# A minibinder interface on Flavobacterium SecB

The starting design is a 90-residue minibinder that sits with three strands and two loops against a largely β-stranded surface of the preprotein translocase subunit SecB from an unclassified Flavobacterium. All structures and binding effects here are a prediction model's presumably reasonable guesses, and none has been measured.

Target sequence: MENKDQISFGLRKITTEQFAIIESAFDKANQNIQIGNGLRFGFNLEKRVITVLLSVQFNQDKGPFLLLEIGCLFEIIPEHWKTLYDEDTKEIKIPIALARHLVVLAMGTLRGVLHAKTENTPFNMFLLPTINVTEMVKEDVTIKTIDSVELK

Starting binder: DNNVASAEVGVYWARDERNKKAALFQIYFIDKQGNKGMPAYNKVLKEEGGITRAQAYRRTKKQLEKLRPHIKNKKIYELIERQVEEIFAQ

Structure prediction before any mutation:
């Protein structure tokens, strides 16, 4: 039997890490817009938190014109945390299925926050596109906790 | 990391969520194939009444100092430092 049955978690906090509009880099007559996404994972050992840090950047020839990065803090119940964190190696290993699930939830959150942050501006027309999470997360995620800064 | 060949710094005049003048400080790492991707570092530099050029320079330098222990390739770090100075020189 696979040991990948459901991991119980709860979304505890949403943070806005960065938000910026660079109006001088936006040309509304130019239809070529490049959209990039960034993904990283953070942690808090005492609170049993995995954080998905997810970003979107909209670019044209002059550079970025709209950027948003959020954090989604997911608390894992103690009995399941023990399957993720190895005290001997000091590593958190997030199985690919869990990692993808958390990223999907964070993607929806990013889409909503982007909409809200740009409401009542000319930039509200820029929505987060459909993004292939399978391509963003191709394997289990390993965090070496002694090499990483812990998040609050 | 081990595929990083170079870096590119951007500093852009921006507006934050309160529509106040801000500076976006970005660092891109460029891999050995020349690909840049998303920025490895982003920081929106803000002051309550809007940021000035002098404040943006000081805040950028402060952020770069905080990054020094995390950018282990000395040549890459020095390249970033040089680009920051070039951007703010004119």
């Amino acid at each position: 039997m696979e040991n990948k049955d459901q991991i119980s978690f709860g979304l505890r906090k949403i943070t806005t890490e960065q938000f910026a509009i660079i109006e001088s880099a936006f040309d509304k007559a130019n239809q070529n817009i490049q959209i990039g996404n960034g993904l990283r994972f953070g942690f808090n050992l005492e609170k049993r938190v995995i954080t998905v840090l997810l970003s979107v950047q909209f670019n044209q020839d002059k550079g970025p014109f709209l950027l948003l990065e959020i954090g989604c803090l997911f608390e894992i119940i103690p009995e399941h945390w023990k399957t993720l964190y190895d005290e001997d190696t000091k590593e958190i290993k997030i199985p690919i299925a869990l990692a993808r699930h958390l990223v999907v939830l964070a993607m929806g959150t990013l889409r909503g926050v982007l909409h809200a942050k740009t409401e009542n501006t000319p930039f509200n027309m820029f929505l987060l596109p459909t993004i292939n999470v399978t391509e963003m997360v191709k394997e289990d995620v390993t965090i070496k906790t002694i090499d990483s800064v812990e998040l609050k | 990391d081990n595929n990083v060949a170079s870096a590119e710094v951007g500093v852009y005049w921006a507006r934050d969520e309160r529509n106040k003048k801000a500076a976006l400080f970005q660092i891109y790492f460029i891999d050995k194939q020349g690909n840049k991707g998303m920025p490895a570092y982003n920081k929106v530099l803000k002051e309550e009444g809007g940021i000035t050029r002098a404040q943006a320079y000081r805040r950028t330098k402060k952020q770069l100092e905080k990054l020094r222990p995390h950018i282990k390739n000395k040549k890459i770090y020095e390249l970033i430092e040089r680009q920051v100075e070039e951007i703010f020189a004119q």

On the binder's first strand, Tyr12 rests against target Ile22 and Pro64, Ala14 touches target Ile22, and Arg15 shares a backbone hydrogen bond with target Ile21. In the following loop, Glu17 lies against target Phe19. The second strand presents Gln26 and Tyr28, both hydrogen-bonded to target Gln57. Binder loop residues Met38 and Pro39 also meet that glutamine, and Met38 covers target Gly36, Asn37 and Gly38. On the third strand, Val44 contacts target Gln18 through packing and a backbone hydrogen bond.

Each round applies one or more swaps to the template, the best design so far.

## The strands and their flanking loops

Round 1 introduces L24I+Y28K, and the modelled interaction gets much weaker. In the template, Leu24 grazes target Ile22 and Pro64 while Tyr28 bonds to target Gln57; the variant cannot be placed reliably. A flexible lysine may be a poor substitute for a hydroxyl held on a rigid ring, though neither swap is tested alone.

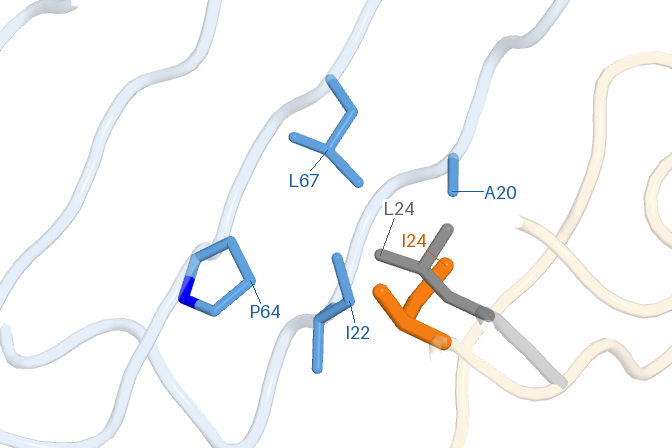
L24I near target Ala20, Ile22, Pro64 and Leu67, with the old side chain gray, the new one orange and target residues blue. In every panel, a dashed line is a polar contact in that particular model; the text goes by what most predictions agree on, which may be fewer bonds.

In round 2, Y12A+P39D comes out far behind in the prediction, with no dependable binding geometry. Alanine removes the ring covering target Ile22 and Pro64, while aspartate puts a charge where proline meets target Gln57. Either change could be responsible.

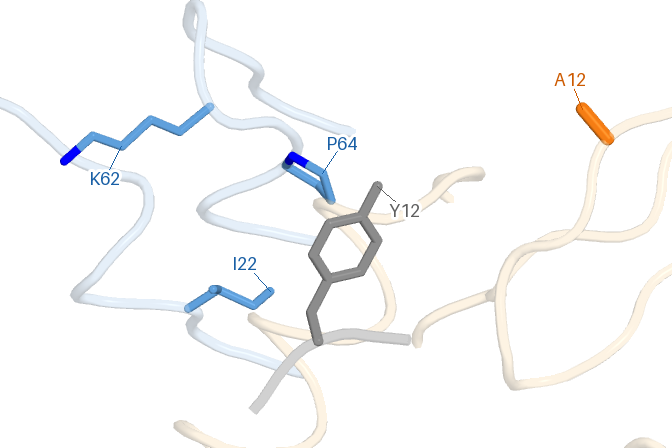
Y12A, overlaid on the template's pose, with target Ile22, Lys62 and Pro64.

V44I, in round 3, is predicted to be deleterious. Isoleucine keeps valine's backbone bond and packing with target Gln18 and also reaches target Ala20. Since the extra carbon only adds contact, the contacts do not explain the decline.

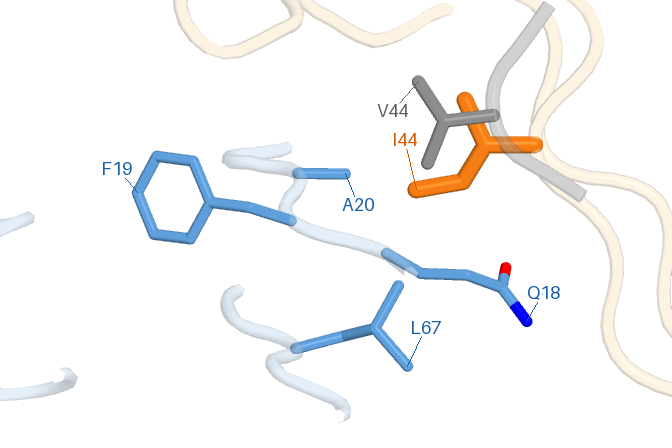
V44I beside target Gln18, Phe19, Ala20 and Leu67.

Round 4 combines Y12I+V44Q and is much less likely to bind, by the model. No convincing complex forms. The aromatic ring over target Ile22 and Pro64 is gone and the side chain beside target Gln18 becomes polar, so two nonpolar contacts may suffer together.

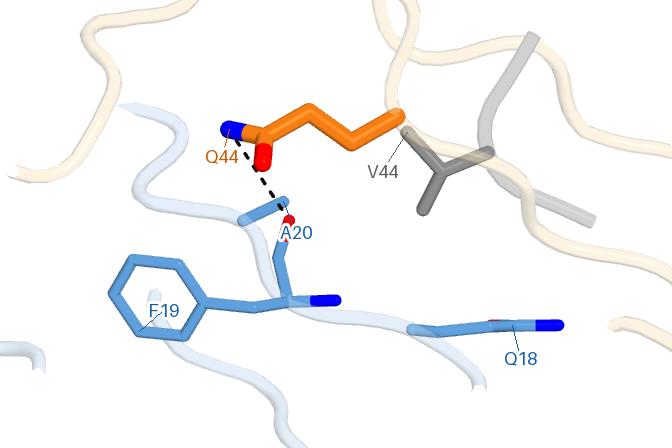
V44Q beside target Gln18, Phe19 and Ala20.

With V44E in round 5, the modelled interaction weakens sharply, and the binder loses its defined position. Valine is compact and favors strand geometry, which may support its backbone bond to target Gln18. Glutamate is longer and costly to shield from water.

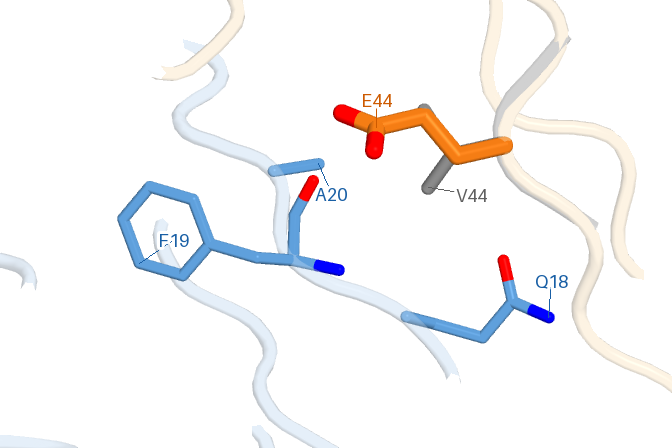
V44E, overlaid on the template's pose, with target Gln18, Phe19 and Ala20.

Round 6, D16W, comes out behind in the prediction. This first-strand position only brushes target Phe19 with either side chain. Binder Arg15 gains packing with target Ile21 and a salt bridge to target Glu23, and binder Leu24 settles against target Ile22, but binder Glu17 leaves Phe19. That loss may outweigh the gains.

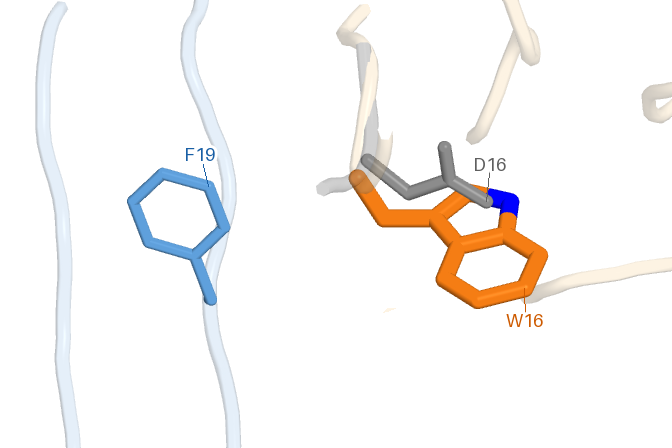
D16W next to target Phe19.

P39F is predicted to be strongly deleterious in round 7. Proline lies against target Gln57, whereas the phenylalanine variant has no trustworthy placement. The loop may need proline's backbone restraint, or may lack room for an aromatic ring.

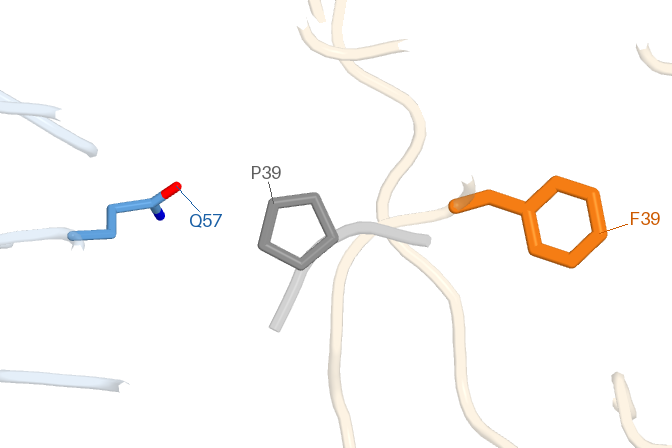
P39F, overlaid on the template's pose, with target Gln57.

In round 8, M38L makes the modelled interaction much weaker. Methionine spreads across target Gly36, Asn37, Gly38 and Gln57, while leucine merely skims Gly36, Gln57 and Asn59. Binder Tyr12 loses its packing and binder Gln26 its hydrogen bond, despite new contacts elsewhere, including binder Glu17 with target Lys117. A long, unbranched side chain probably fits this glycine-rich surface better.

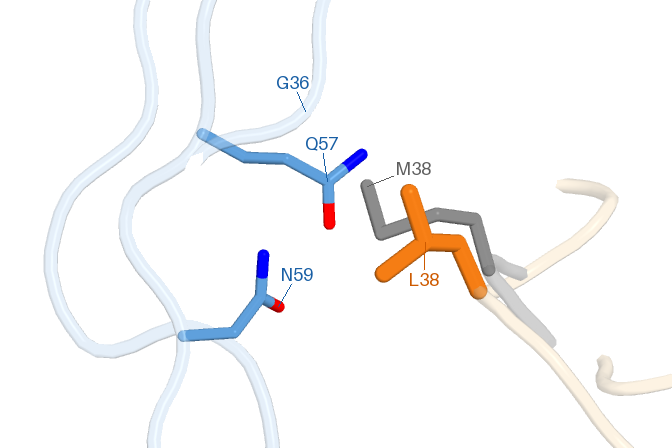
M38L with target Gly36, Gln57 and Asn59, the old binder overlaid on the new pose.

Round 9 tests V44Q alone, and it falls far behind in the prediction. The model finds no reliable replacement for valine's fit against target Gln18, so this swap suffices for a loss like that of round 4. Even without a charge, a long polar side chain appears unsuitable.

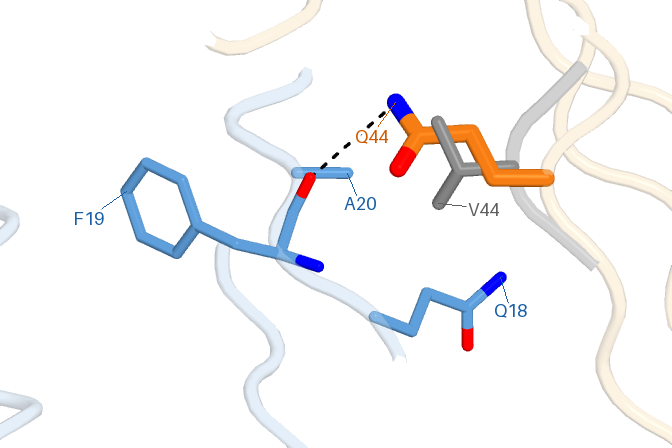
V44Q with target Gln18, Phe19 and Ala20.

E17R, in round 10, leaves the binder far less likely to bind, by the model. Glutamate rests against target Phe19, but the arginine variant does not dock convincingly. Target Lys117 is nearby, making repulsion between positive charges a plausible cause.

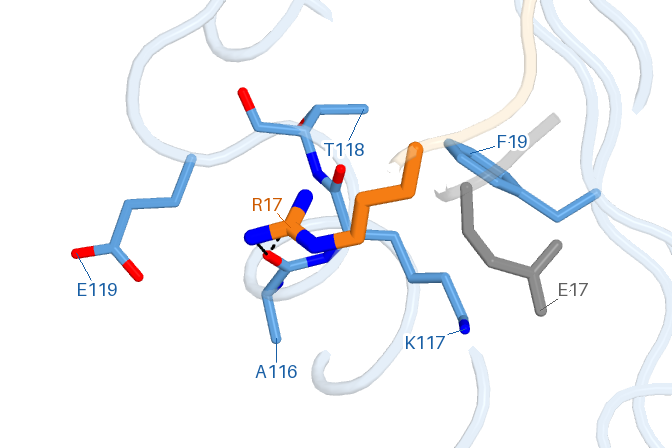
E17R near target Phe19, Ala116, Lys117, Thr118 and Glu119.

Round 11 brings L24M, which is predicted to be highly deleterious and leaves the binding geometry unresolved. Leucine's faint contact with target Ile22 and Pro64 does not explain so large an effect. Its shape may help position neighboring binder side chains.

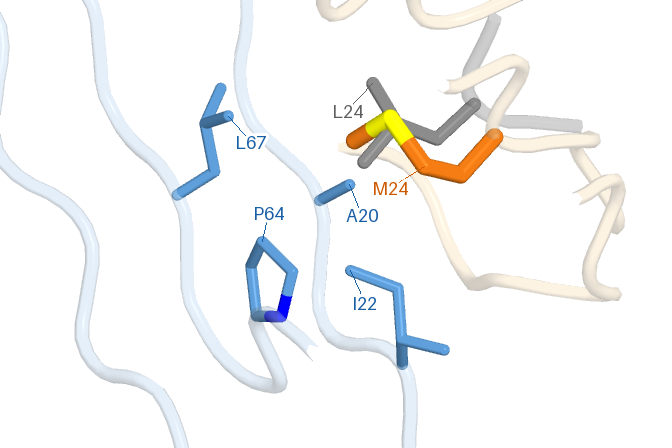
L24M among target Ala20, Ile22, Pro64 and Leu67.

## Along the target strand from Gln18 to Ile22

In round 12, R15K+N19G comes out ahead in the prediction and becomes the template. Lys15 keeps arginine's backbone hydrogen bond to target Ile21, an interaction that needs no particular side chain. Binder position 19, on the second strand, has no lasting target contact before or after. The contacts do not account for the gain, and neither swap can be credited alone.

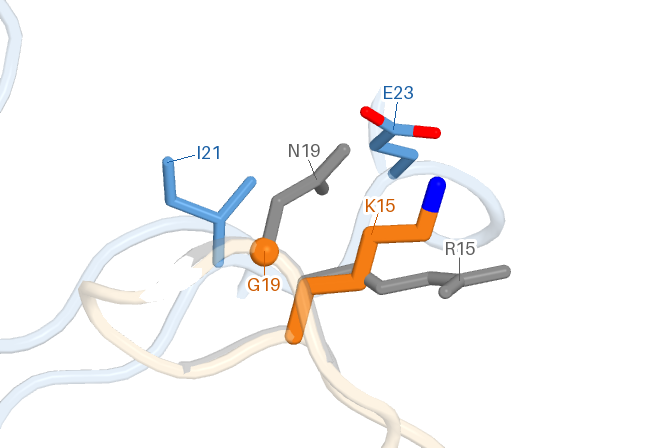
R15K+N19G with target Ile21 and Glu23.

Round 13 repeats V44I on this template, and the modelled interaction gets much weaker. Val44 now touches target Ala20 as well as Gln18, while the isoleucine variant cannot be docked with confidence. Valine may already fill the available space, which would explain a steeper loss than in round 3.

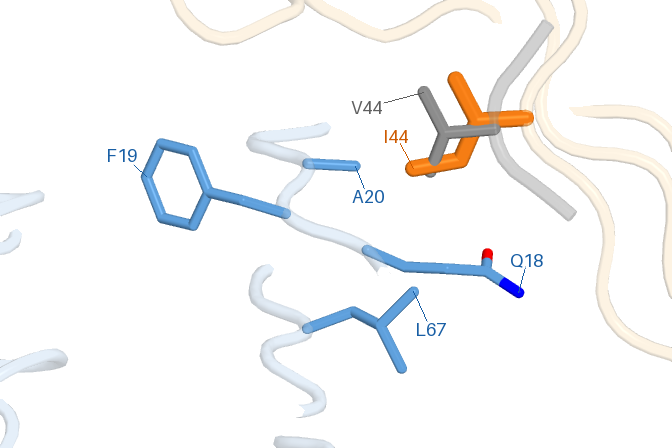
V44I near target Gln18, Phe19, Ala20 and Leu67.

With A14F in round 14, the modelled interaction gets stronger, and the swap is kept. Alanine reaches only target Ile22, whereas phenylalanine spans Ala20, Ile21 and Ile22. Binder Glu17 gains a salt bridge to target Lys117, and binder Leu24 and Asn42 meet target Ile22 and Leu67, respectively. Fuller coverage of this nonpolar stretch, with the accompanying contacts, seems to outweigh the loss of binder Lys15's backbone bond.

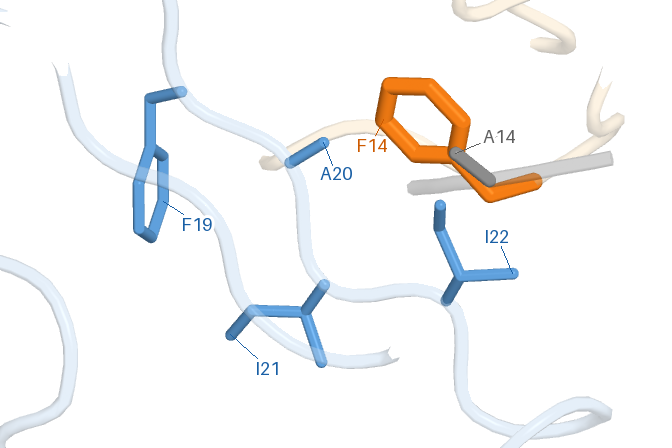
A14F against target Phe19, Ala20, Ile21 and Ile22.

Round 15, K43F, is less likely to bind, by the model. Both side chains at this third-strand position only graze target Gln18, so the contacts offer no explanation. In general, an aromatic ring brings little benefit without a surface to cover.

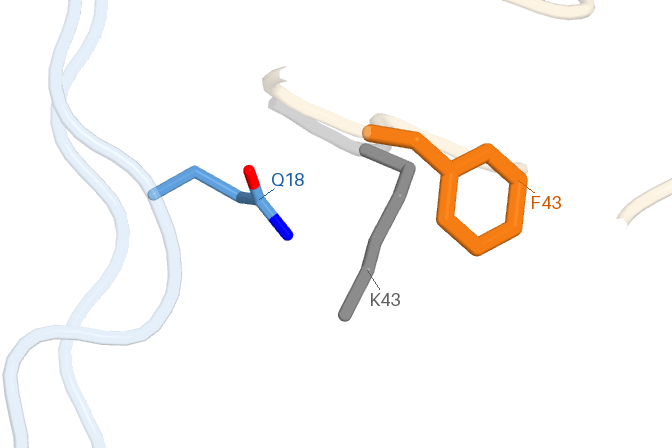
K43F beside target Gln18.

## Around target Gln57, Gln18 and Lys117

Q26M lands far behind in the prediction in round 16. Methionine touches target Pro64 but cannot reproduce glutamine's hydrogen bond to target Gln57, and binder Tyr28 loses its bond there too. Binder Phe14 and Met38 release target Ile21 and Asn37, respectively. New packing by binder Leu24 and Met38 apparently cannot compensate, suggesting that the paired polar contacts hold the interface in register.

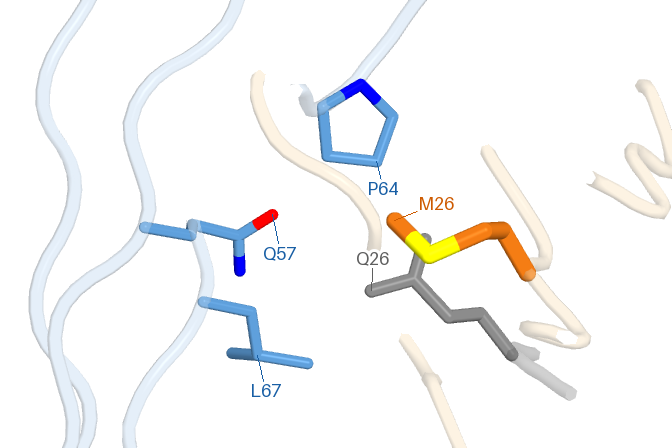
Q26M with target Gln57, Pro64 and Leu67.

In round 17, N42S is predicted to be beneficial and joins the template. On the third strand, asparagine leans against target Leu67, whereas serine hydrogen-bonds to target Gln18 through both backbone and side chain. Binder Val44 gives up its backbone bond to Gln18, and binder Leu24 gains contact with target Pro64. The smaller residue may let the strand adopt a better bonding arrangement.

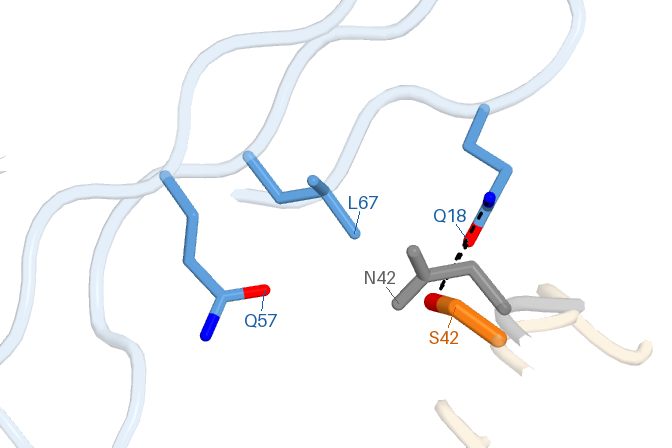
N42S among target Gln18, Gln57 and Leu67.

Round 18 pairs E17K+P39L, and the modelled interaction becomes far weaker, with no credible docked arrangement. Lysine reverses the charge of a glutamate that touches target Phe19 and forms a salt bridge with target Lys117. Pro39 by now only brushes target Gln57 but may still shape its loop. The result echoes rounds 7 and 10 without separating the two swaps.

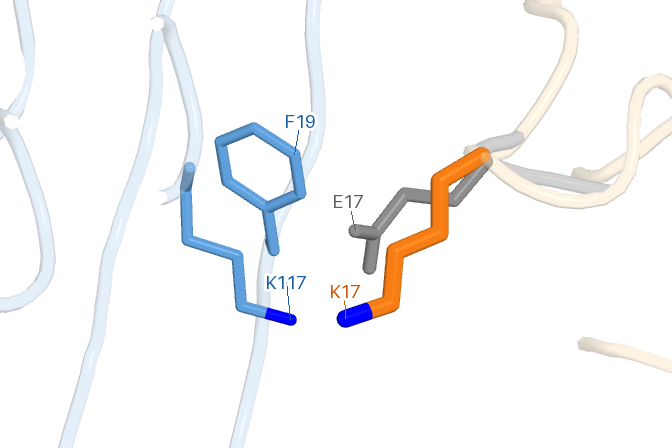
E17K, overlaid on the template's pose, with target Phe19 and Lys117.

## The interface as a whole

The best design is the template from round 17, carrying A14F+R15K+N19G+N42S. It comes out far ahead of the start in the prediction, with a confidently modelled interface.

Final binder: DNNVASAEVGVYWFKDERGKKAALFQIYFIDKQGNKGMPAYSKVLKEEGGITRAQAYRRTKKQLEKLRPHIKNKKIYELIERQVEEIFAQ

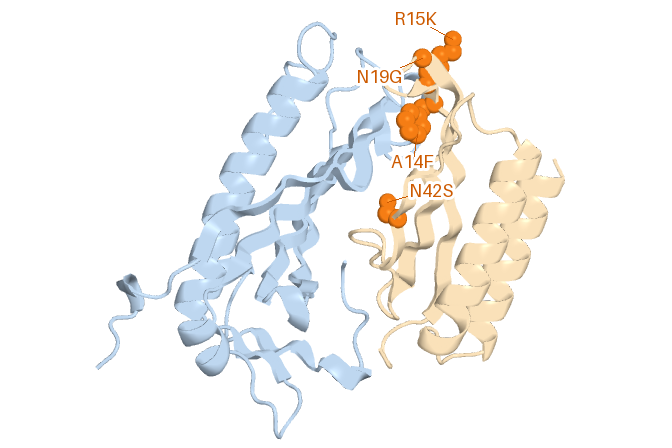
The final complex, with the target pale blue, the binder pale orange and side chains that differ from the start as orange spheres.

The predictions favor a binder that covers the target's nonpolar patch of Ala20, Ile21, Ile22, Pro64 and Leu67, using aromatic rings at binder positions 12 and 14 and leucine at 24. Around this patch they favor specific polar partners: Gln26 and Tyr28 for target Gln57, an acidic residue at 17 for target Lys117, and a small hydroxyl side chain at 42 for target Gln18. That glutamine also takes a backbone bond from binder Lys43 and packing from a compact Val44. In the binder loop beside target Gly36 and Gln57, methionine at 38 and proline at 39 are preferred.

The model disfavors positive charge at binder position 17, larger or polar residues at 44, loss of the hydrogen bonds to target Gln57, and bulky aromatics at 16, 39 or 43. Even conservative swaps at 24, 38 and 44 are predicted to weaken binding, so side-chain shape appears to matter there as well as hydrophobicity.